Researcher: The target is serine acetyltransferase from Bifidobacterium: MIVTKSDLREYIREDQRMQPWPSNPLKRIIGAGGAMVRWKVYLRKCDYHHNVSQNLYHKLAYVWYLFFLKKYERRFCSEIPINVFGKGLLIWHPGRIIVNPESTVGDYCSLSSGVVIAQAHGRCPVVGHHVEFMIDSKVLGGVQSRRLCTDWRKRFSTQTY

The starting design is this minibinder: DDEILARIFELGVRLFESNDEEEKERIIAELIEIANNEDVDEDYREFARSVLQIFEEEEAERQ

Predicted complex (target, then binder):
């Protein structure tokens, strides 16, 4: 959860370590690679300003970054809410990603196109760290992966325990 | 100072909505002045710089 400028810098740093800016300056502007980096920067800025929303500055900054976050969501027909994903989020292939805002997903996870993380039977998923969501995968309801240690680098299962 | 903050936000909205290149140039100049004004809160200066950076990136994408 991003509640300080230090948290914000760490989340952005780890996101960009997992999915760096393209080395070619033109690709930073035109290509999907640069778009993925900007999308996540706007996401984390929204997290921070929303979570800290104690004065007019943070409220206006939140609205400002939200405009651009929504632009990317429309561009890629996706919904990736604030305060769901831990640091080091990797988006392999954007498109048709739909995530319920009451879900929880850990650090160093990856998304691909068609991923759905959604409510079922009044429950939202709780997913651990280092989970790779394969293309078109669906995680519904009260799925939990808390048995997997948060310090493990091994892949996590999305199966219910 | 709420007045400066409100001004930055207004300038940002107008910059992105304007179709007048002379108006855009005036707005950019004012945002740069705010960003370099040491009497302005550092958070507000950073906000003005962010508006300018995003505008440049969005304009490059449109071309």
């Amino acid at each position: 959860m991003i509640v300080t400028k230090s948290d914000l810098r760490e989340y952005i740093r780890e996101d960009q370590r997992m999915q760096p800016w393209p080395s070619n300056p033109l690709k930073r502007i035109i290509g999907a690679g640069g778009a993925m980096v900007r999308w996540k920067v706007y996401l984390r800025k929204c997290d921070y300003h929303h979570n800290v929303s104690q004065n007019l500055y943070h409220k206006l900054a939140y609205v400002w970054y939200l405009f651009f976050l929504k632009k990317y969501e429309r561009r890629f027909c996706s919904e990736i809410p604030i305060n769901v994903f831990g640091k080091g989020l990797l988006i392999w292939h954007p498109g048709r990603i739909i995530v319920n805002p009451e879900s929880t997903v850990g650090d160093y996870c990856s998304l691909s196109s068609g991923v759905v993380i959604a409510q079922a039977h009044g429950r939202c998923p709780v997913v651990g760290h280092h989970v790779e969501f394969m293309i078109d995968s669906k995680v519904l309801g009260g799925v939990q992966s808390r048995r997997l240690c948060t310090d493990w680098r091994k892949r996590f299962s999305t199966q219910t325990y | 100072d709420d007045e400066i903050l409100a001004r930055i936000f207004e300038l940002g909205v107008r910059l992105f909505e304007s179709n007048d290149e002379e108006e855009k140039e005036r707005i950019i100049a004012e945002l740069i002045e705010i960003a370099n004004n040491e009497d302005v809160d550092e958070d507000y200066r950073e906000f003005a710089r962010s508006v300018l950076q995003i505008f440049e990136e969005e304009e490059a994408e449109r071309q």

Modeller: All structures and binding outcomes here are computed predictions, not experimental measurements.

Researcher: How does D43F alter the way the binder recognises the target?

Modeller: Predicted recognition worsens, and no reliable binding mode emerges. Binder Asp43, in helix 3, forms a salt bridge with target Lys5 and rests against target Tyr57. Phenylalanine cannot pair with that positive charge, which may explain the loss. The starting design stays.

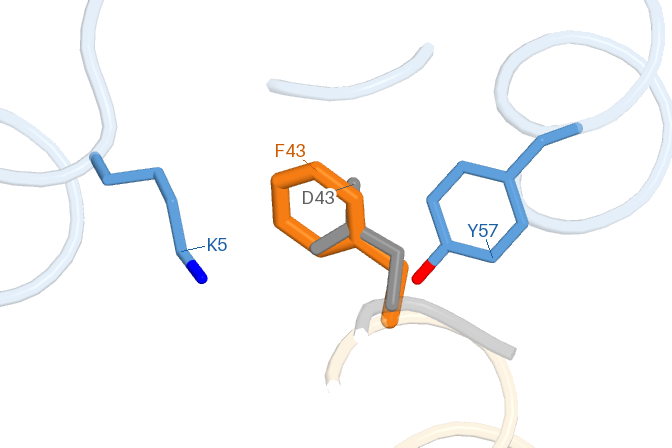
D43F beside target Lys5 and Tyr57, with the old side chain gray, the new one orange and target residues blue. The close-ups each come from a single predicted structure, whose polar contacts are dashed; the description keeps to bonds found in a majority of the models.

Researcher: Should I expect F16M to leave binding intact, or change it?

Modeller: Expect a change for the better. In binder helix 1, Met16 lies against target Trp64 and Phe68 just as the phenylalanine does, and binder Glu58 gains contact with Phe68. A flexible hydrophobic chain may settle more easily against those rings. This becomes the best design so far, and later changes build on it.

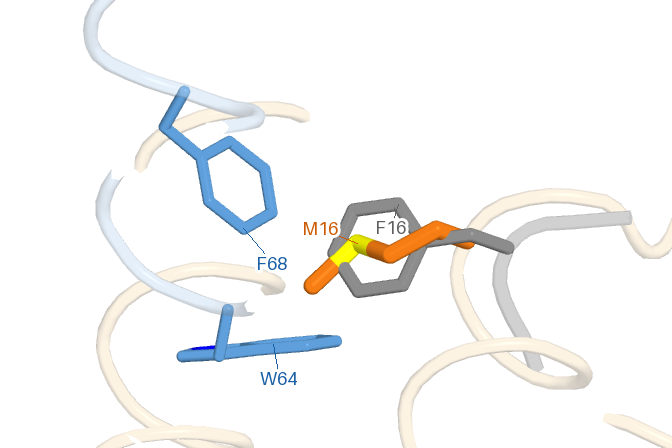
F16M with target Trp64 and Phe68.

Researcher: Sort F9M into one of three bins: stronger binder, weaker binder, or no change.

Modeller: A much weaker binder is predicted, with no dependable placement on the target. Binder Phe9, in helix 1, covers target Leu60, Val63 and Trp64. Methionine is also hydrophobic, but this patch may need a broad, rigid ring. Phe9 stays.

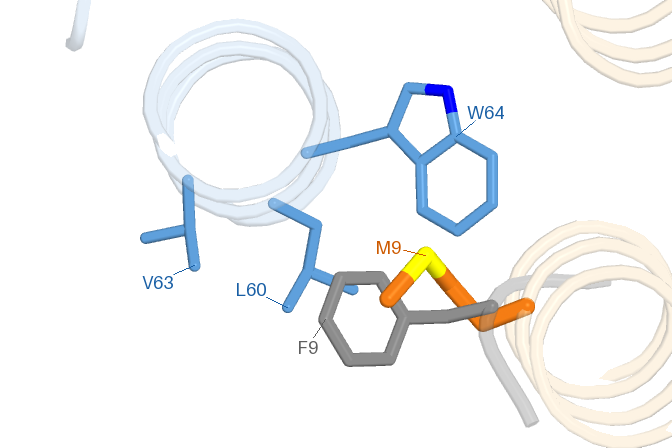
F9M with target Leu60, Val63 and Trp64.

Researcher: What does F47I do to recognition?

Modeller: Modelled recognition worsens sharply, and the binder's position becomes uncertain. Its Phe47 reaches from helix 3 to target Tyr57, Ala61 and Trp64. The shorter, branched isoleucine probably cannot span that aromatic surface, so the change is dropped.

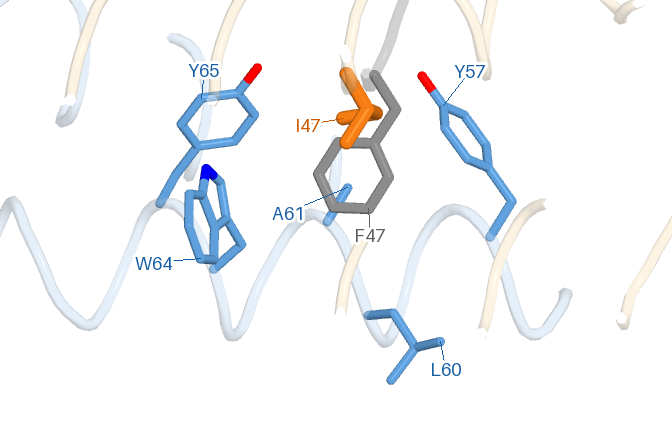
F47I among target Tyr57, Leu60, Ala61, Trp64 and Tyr65.

Researcher: Would V51F/A60E preserve binding or shift it?

Modeller: Predicted binding falls steeply, with no convincing complex. In binder helix 3, Val51 touches target Trp64 and Ala60 touches target Ile29. The ring might crowd the tryptophan, or the charge might suit the isoleucine poorly, but the effects cannot be separated. Neither change is kept.

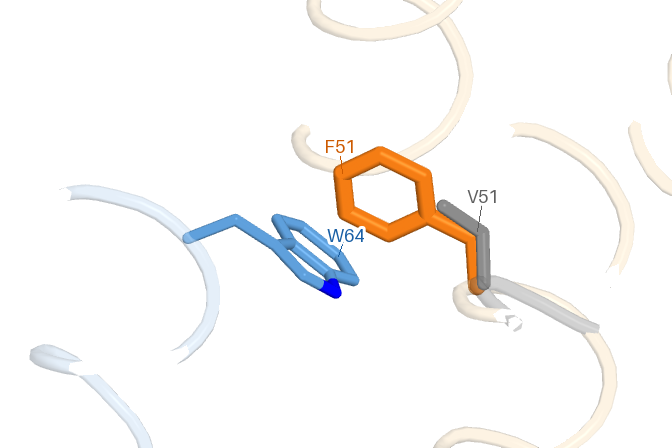
V51F near target Trp64, with the variant laid onto the earlier design's pose.

Researcher: Is I54L a stronger binder, a weaker one, or no different?

Modeller: Much weaker in the prediction, which finds no trustworthy arrangement. Binder Ile54, in helix 3, nestles among target Tyr42, Trp64, Tyr65 and Phe68. Leucine has the same size but branches farther from the backbone, suggesting that this aromatic cluster is sensitive to shape. The change is discarded.

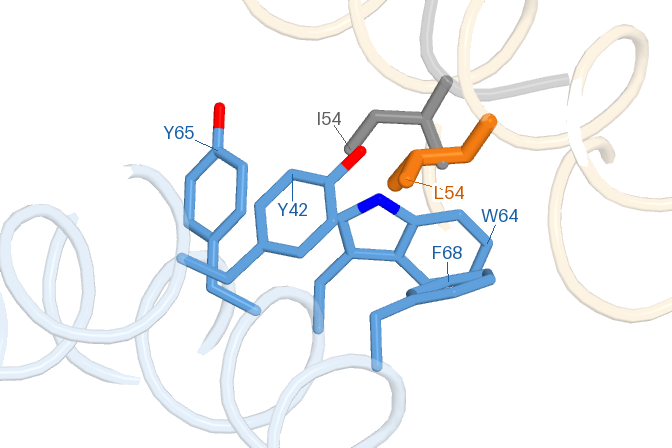
I54L among target Tyr42, Trp64, Tyr65 and Phe68.

Researcher: How does F9Y affect recognition?

Modeller: Predicted recognition is far poorer, and the docking is unreliable. Tyrosine keeps the ring that binder Phe9 lays against target Leu60, Val63 and Trp64, but adds a hydroxyl. This greasy patch may offer that group neither room nor a partner. Phe9 remains.

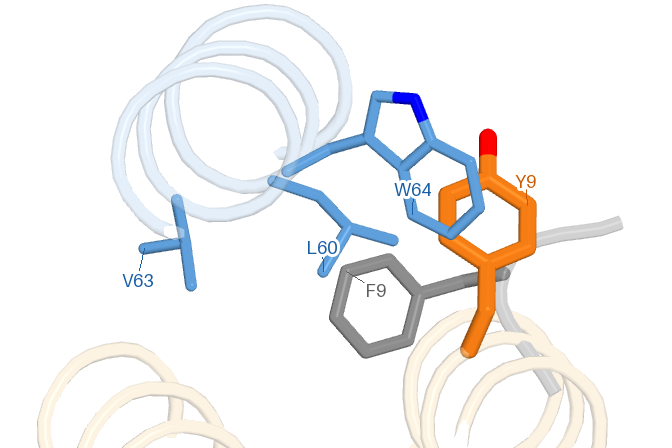
F9Y with target Leu60, Val63 and Trp64.

Researcher: Should I expect L5A/I54L to leave binding intact?

Modeller: No, expect it to be much worse, with no well-defined complex. Binder Leu5, in helix 1, contacts target Leu56, Tyr57 and Leu60, and alanine offers less surface. However, I54L alone already does comparable damage at the aromatic cluster, so this says little about L5A. Both are dropped.

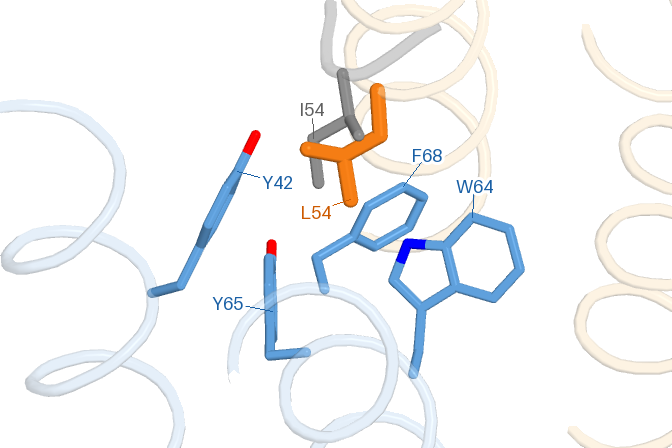
I54L with target Tyr42, Trp64, Tyr65 and Phe68.

Researcher: Which bin does I54W belong in: stronger, weaker or unchanged?

Modeller: Weaker by a wide predicted margin, without a credible binding mode. Tryptophan is much bulkier than binder Ile54 and probably cannot fit between target Tyr42, Trp64, Tyr65 and Phe68. The best design so far stands.

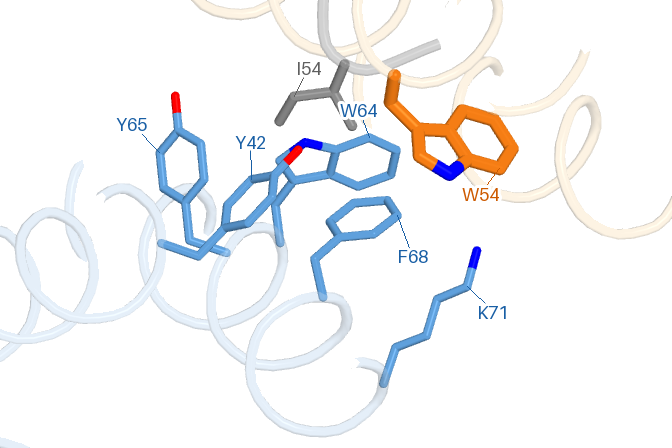
I54W among target Tyr42, Trp64, Tyr65, Phe68 and Lys71.

Researcher: How does D43Y alter recognition?

Modeller: Computed recognition worsens greatly, leaving the binder's placement in doubt. Like phenylalanine, tyrosine removes the charge that binder Asp43 pairs with target Lys5 and adds bulk beside target Tyr57. Both results suggest that a small acid suits this spot, and Asp43 stays.

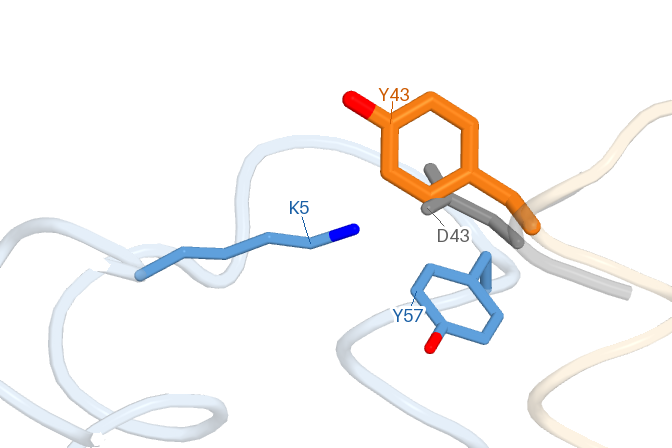
D43Y near target Lys5 and Tyr57, with the variant laid onto the earlier design's pose.

Researcher: Does D2Y leave binding as it is, or change it?

Modeller: Predicted binding improves. Binder position 2, in the loop before helix 1, touches target Leu56 with either side chain. The contact partner therefore doesn't explain the gain, though a ring is plausibly a better neighbour for leucine than a charged group. With Tyr2 added, this is the best design so far.

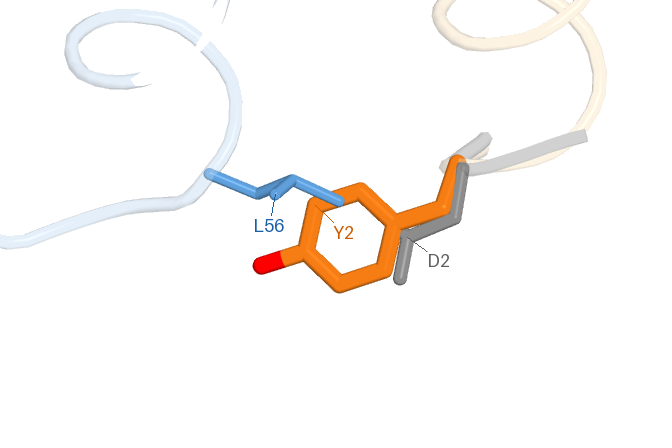
D2Y beside target Leu56.

Researcher: Where does F9L fall: stronger, weaker or no change?

Modeller: It is a weaker binder in the model. Binder Leu9 retains the phenylalanine's contacts with target Leu60 and Trp64, and binder Glu61 gains packing against target Arg38. Leucine may fill the patch less completely, consistent with phenylalanine also outperforming methionine and tyrosine. Phe9 is retained.

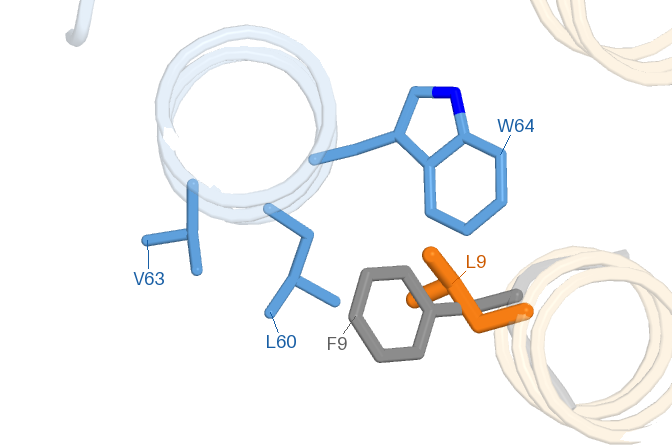
F9L with target Leu60, Val63 and Trp64.

Researcher: What happens to recognition with M16V?

Modeller: It is predicted to deteriorate badly, and no reliable complex forms. Binder Met16 extends to target Trp64 and Phe68, as the original phenylalanine does. Valine is probably too short to do so, and it is less favorable in a helix. Met16 stays.

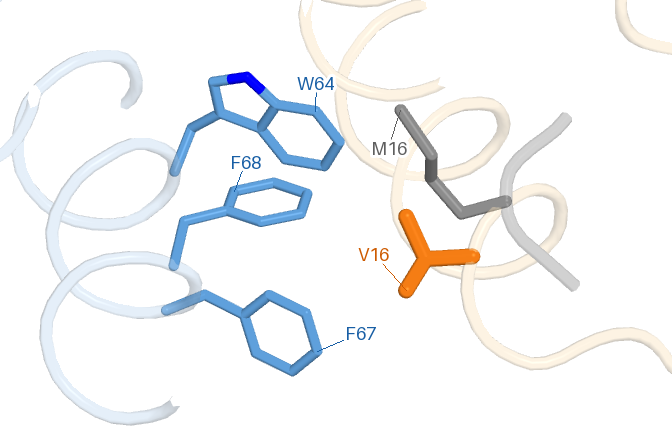
M16V with target Trp64, Phe67 and Phe68.

Researcher: Should I expect binding to hold steady or move with E61A?

Modeller: Expect a large move for the worse, with no settled position for the binder. Its Glu61, near the end of helix 3, makes a salt bridge with target Arg38 and a hydrogen bond with target Tyr72. Alanine can make neither, which likely removes a polar anchor. Glu61 is kept.

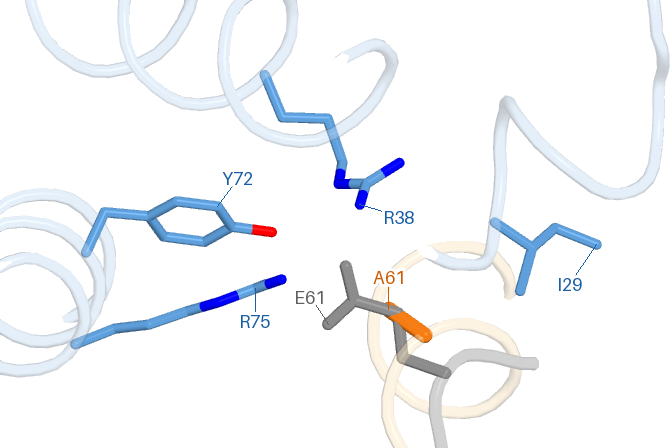
E61A with target Ile29, Arg38, Tyr72 and Arg75.

Researcher: Sort F9Y/I54Y: stronger, weaker or the same?

Modeller: Predicted to be far weaker, with uncertain docking. F9Y is already damaging alone, where the binder meets target Leu60 and Trp64. Replacing binder Ile54 with a ring might also crowd the target's aromatic cluster, but this step cannot establish that. Neither is carried forward.

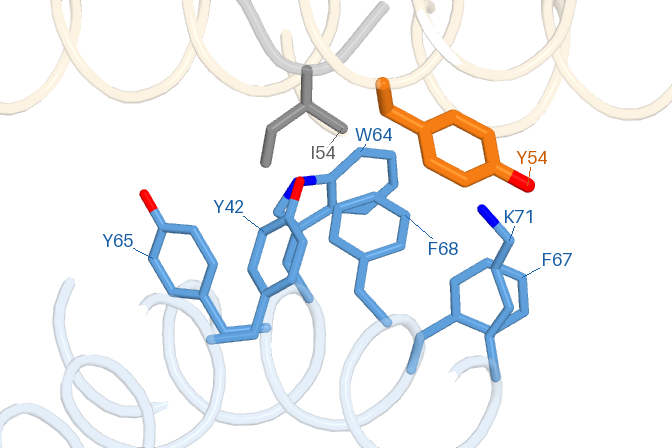
I54Y among target Tyr42, Trp64, Tyr65, Phe67, Phe68 and Lys71.

Researcher: How does Y44M/I54V alter recognition?

Modeller: Modelled recognition worsens. In binder helix 3, Met44 keeps the tyrosine's contact with target Tyr57. Binder Val54 still meets target Tyr42, Trp64 and Phe68, but loses the isoleucine's contact with Tyr65. That gap could matter, although either change may be responsible. Both are set aside.

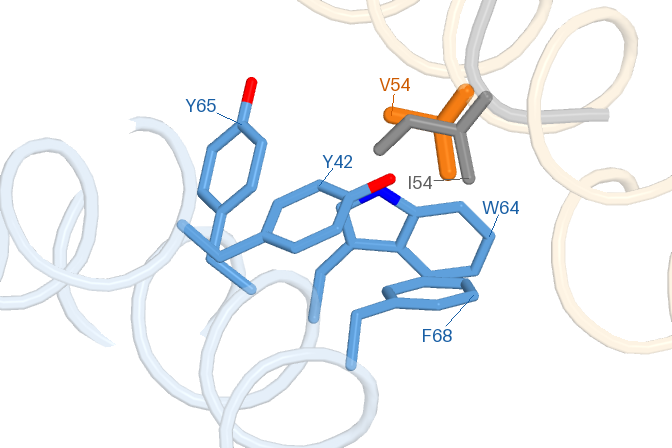
I54V with target Tyr42, Trp64, Tyr65 and Phe68.

Researcher: Should I expect L5P/I54E to leave binding intact, or change it?

Modeller: Expect a large change for the better. Binder Glu54 gives up the isoleucine's packing on target Trp64 and Tyr65, keeps that on Tyr42 and Phe68, and forms hydrogen bonds to Tyr42 and Trp64. Tyrosine's hydroxyl and tryptophan's ring NH are both donors, so a carboxylate can suit this aromatic site. Binder Pro5 touches target Tyr57 but loses the leucine's contacts with Leu56 and Leu60; proline is generally easier to accommodate near a helix's start.

Elsewhere, binder Phe47 and Ser50 gain packing against target Tyr65, while binder Glu61 gains a salt bridge with target Lys71 and loses its hydrogen bond to Tyr72. The new hydrogen bonds are a plausible cause, but neither change is isolated. Both enter the best design so far.

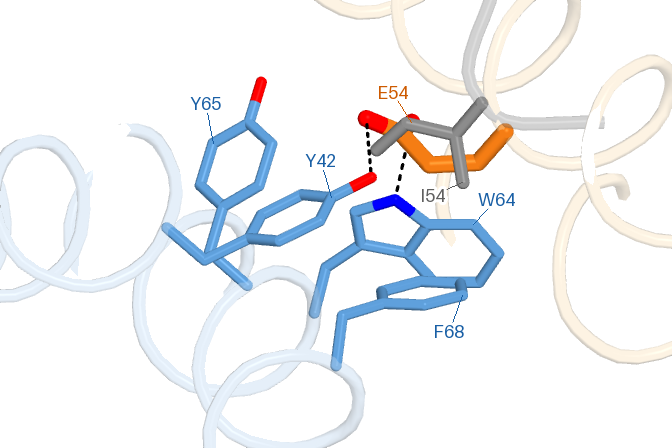
I54E among target Tyr42, Trp64, Tyr65 and Phe68.

Researcher: Which bin takes V51K: stronger, weaker or unchanged?

Modeller: Weaker, as predicted binding goes. Binder Lys51 touches target Trp64, as the valine does, but binder Met16 loses contact with that ring. Binder Glu54 gains packing on Trp64 and binder Glu57 gains a hydrogen bond to target Tyr42, apparently without compensating. A long, charged chain may disturb the fit around the tryptophan. Val51 stays.

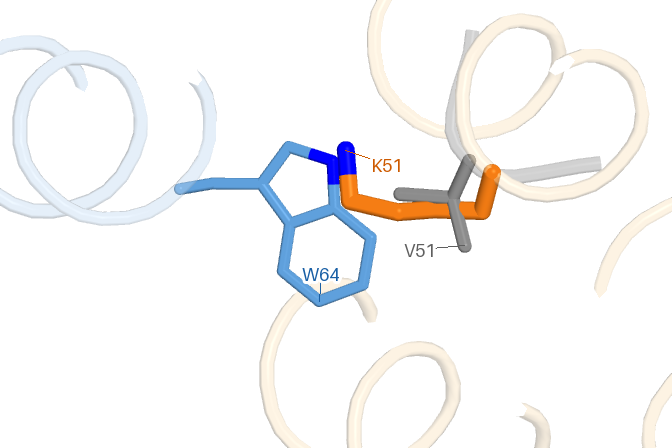
V51K beside target Trp64.

Researcher: How does A6L/E54Q affect recognition?

Modeller: Predicted recognition worsens. In binder helix 1, Ala6 only grazes target Leu56 and Leu60, whereas Leu6 sits against both. Binder Gln54 keeps its contacts with target Tyr42 and Phe68, including the Tyr42 hydrogen bond, but loses the bond to Trp64. Binder Phe47 also loses target Tyr65, while binder Tyr2 gains contact with target Asn55 and binder Asp43 gains a backbone hydrogen bond with target Tyr57. The neutral amide may be a poorer acceptor than glutamate, but A6L could contribute too. Neither is kept.

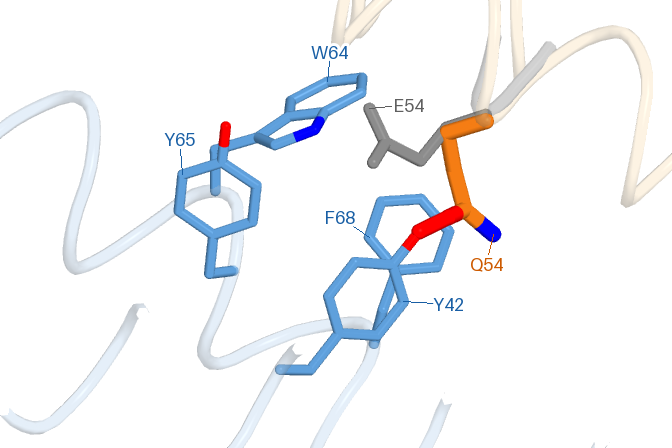
E54Q with target Tyr42, Trp64, Tyr65 and Phe68.

Researcher: Which design comes out best overall?

Modeller: The one carrying D2Y/L5P/F16M/I54E, which has a confidently modelled interface and is predicted to bind far better than the start: DYEIPARIFELGVRLMESNDEEEKERIIAELIEIANNEDVDEDYREFARSVLQEFEEEEAERQ

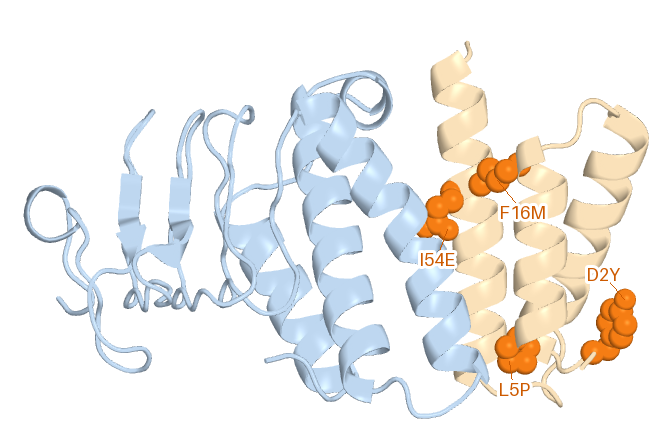
The whole final complex, with the target pale blue, the binder pale orange and side chains that differ from the start as orange spheres.

Researcher: What does this target want from a binder?

Modeller: The predictions favor closely fitted hydrophobic side chains around target Trp64. On the binder, that means phenylalanine at 9 and 47, methionine at 16 and a compact valine at 51. They also favor tyrosine at 2 and, as a pair, proline at 5 with glutamate at 54, the latter accepting hydrogen bonds from target Tyr42 and Trp64.

Acids flank this core: binder Asp43 and Glu46 pair with target Lys5, and binder Glu58 and Glu61 with target Lys71, though only positions 43 and 61 are probed by changes.

On the binder, the predictions argue against rings at 43, alanine at 61, valine at 16, isoleucine at 47, lysine at 51, leucine or tryptophan at 54, and methionine, leucine or tyrosine at 9. Even similar side chains can be costly here, so they favor matching shape and polar partners over simply adding hydrophobic bulk.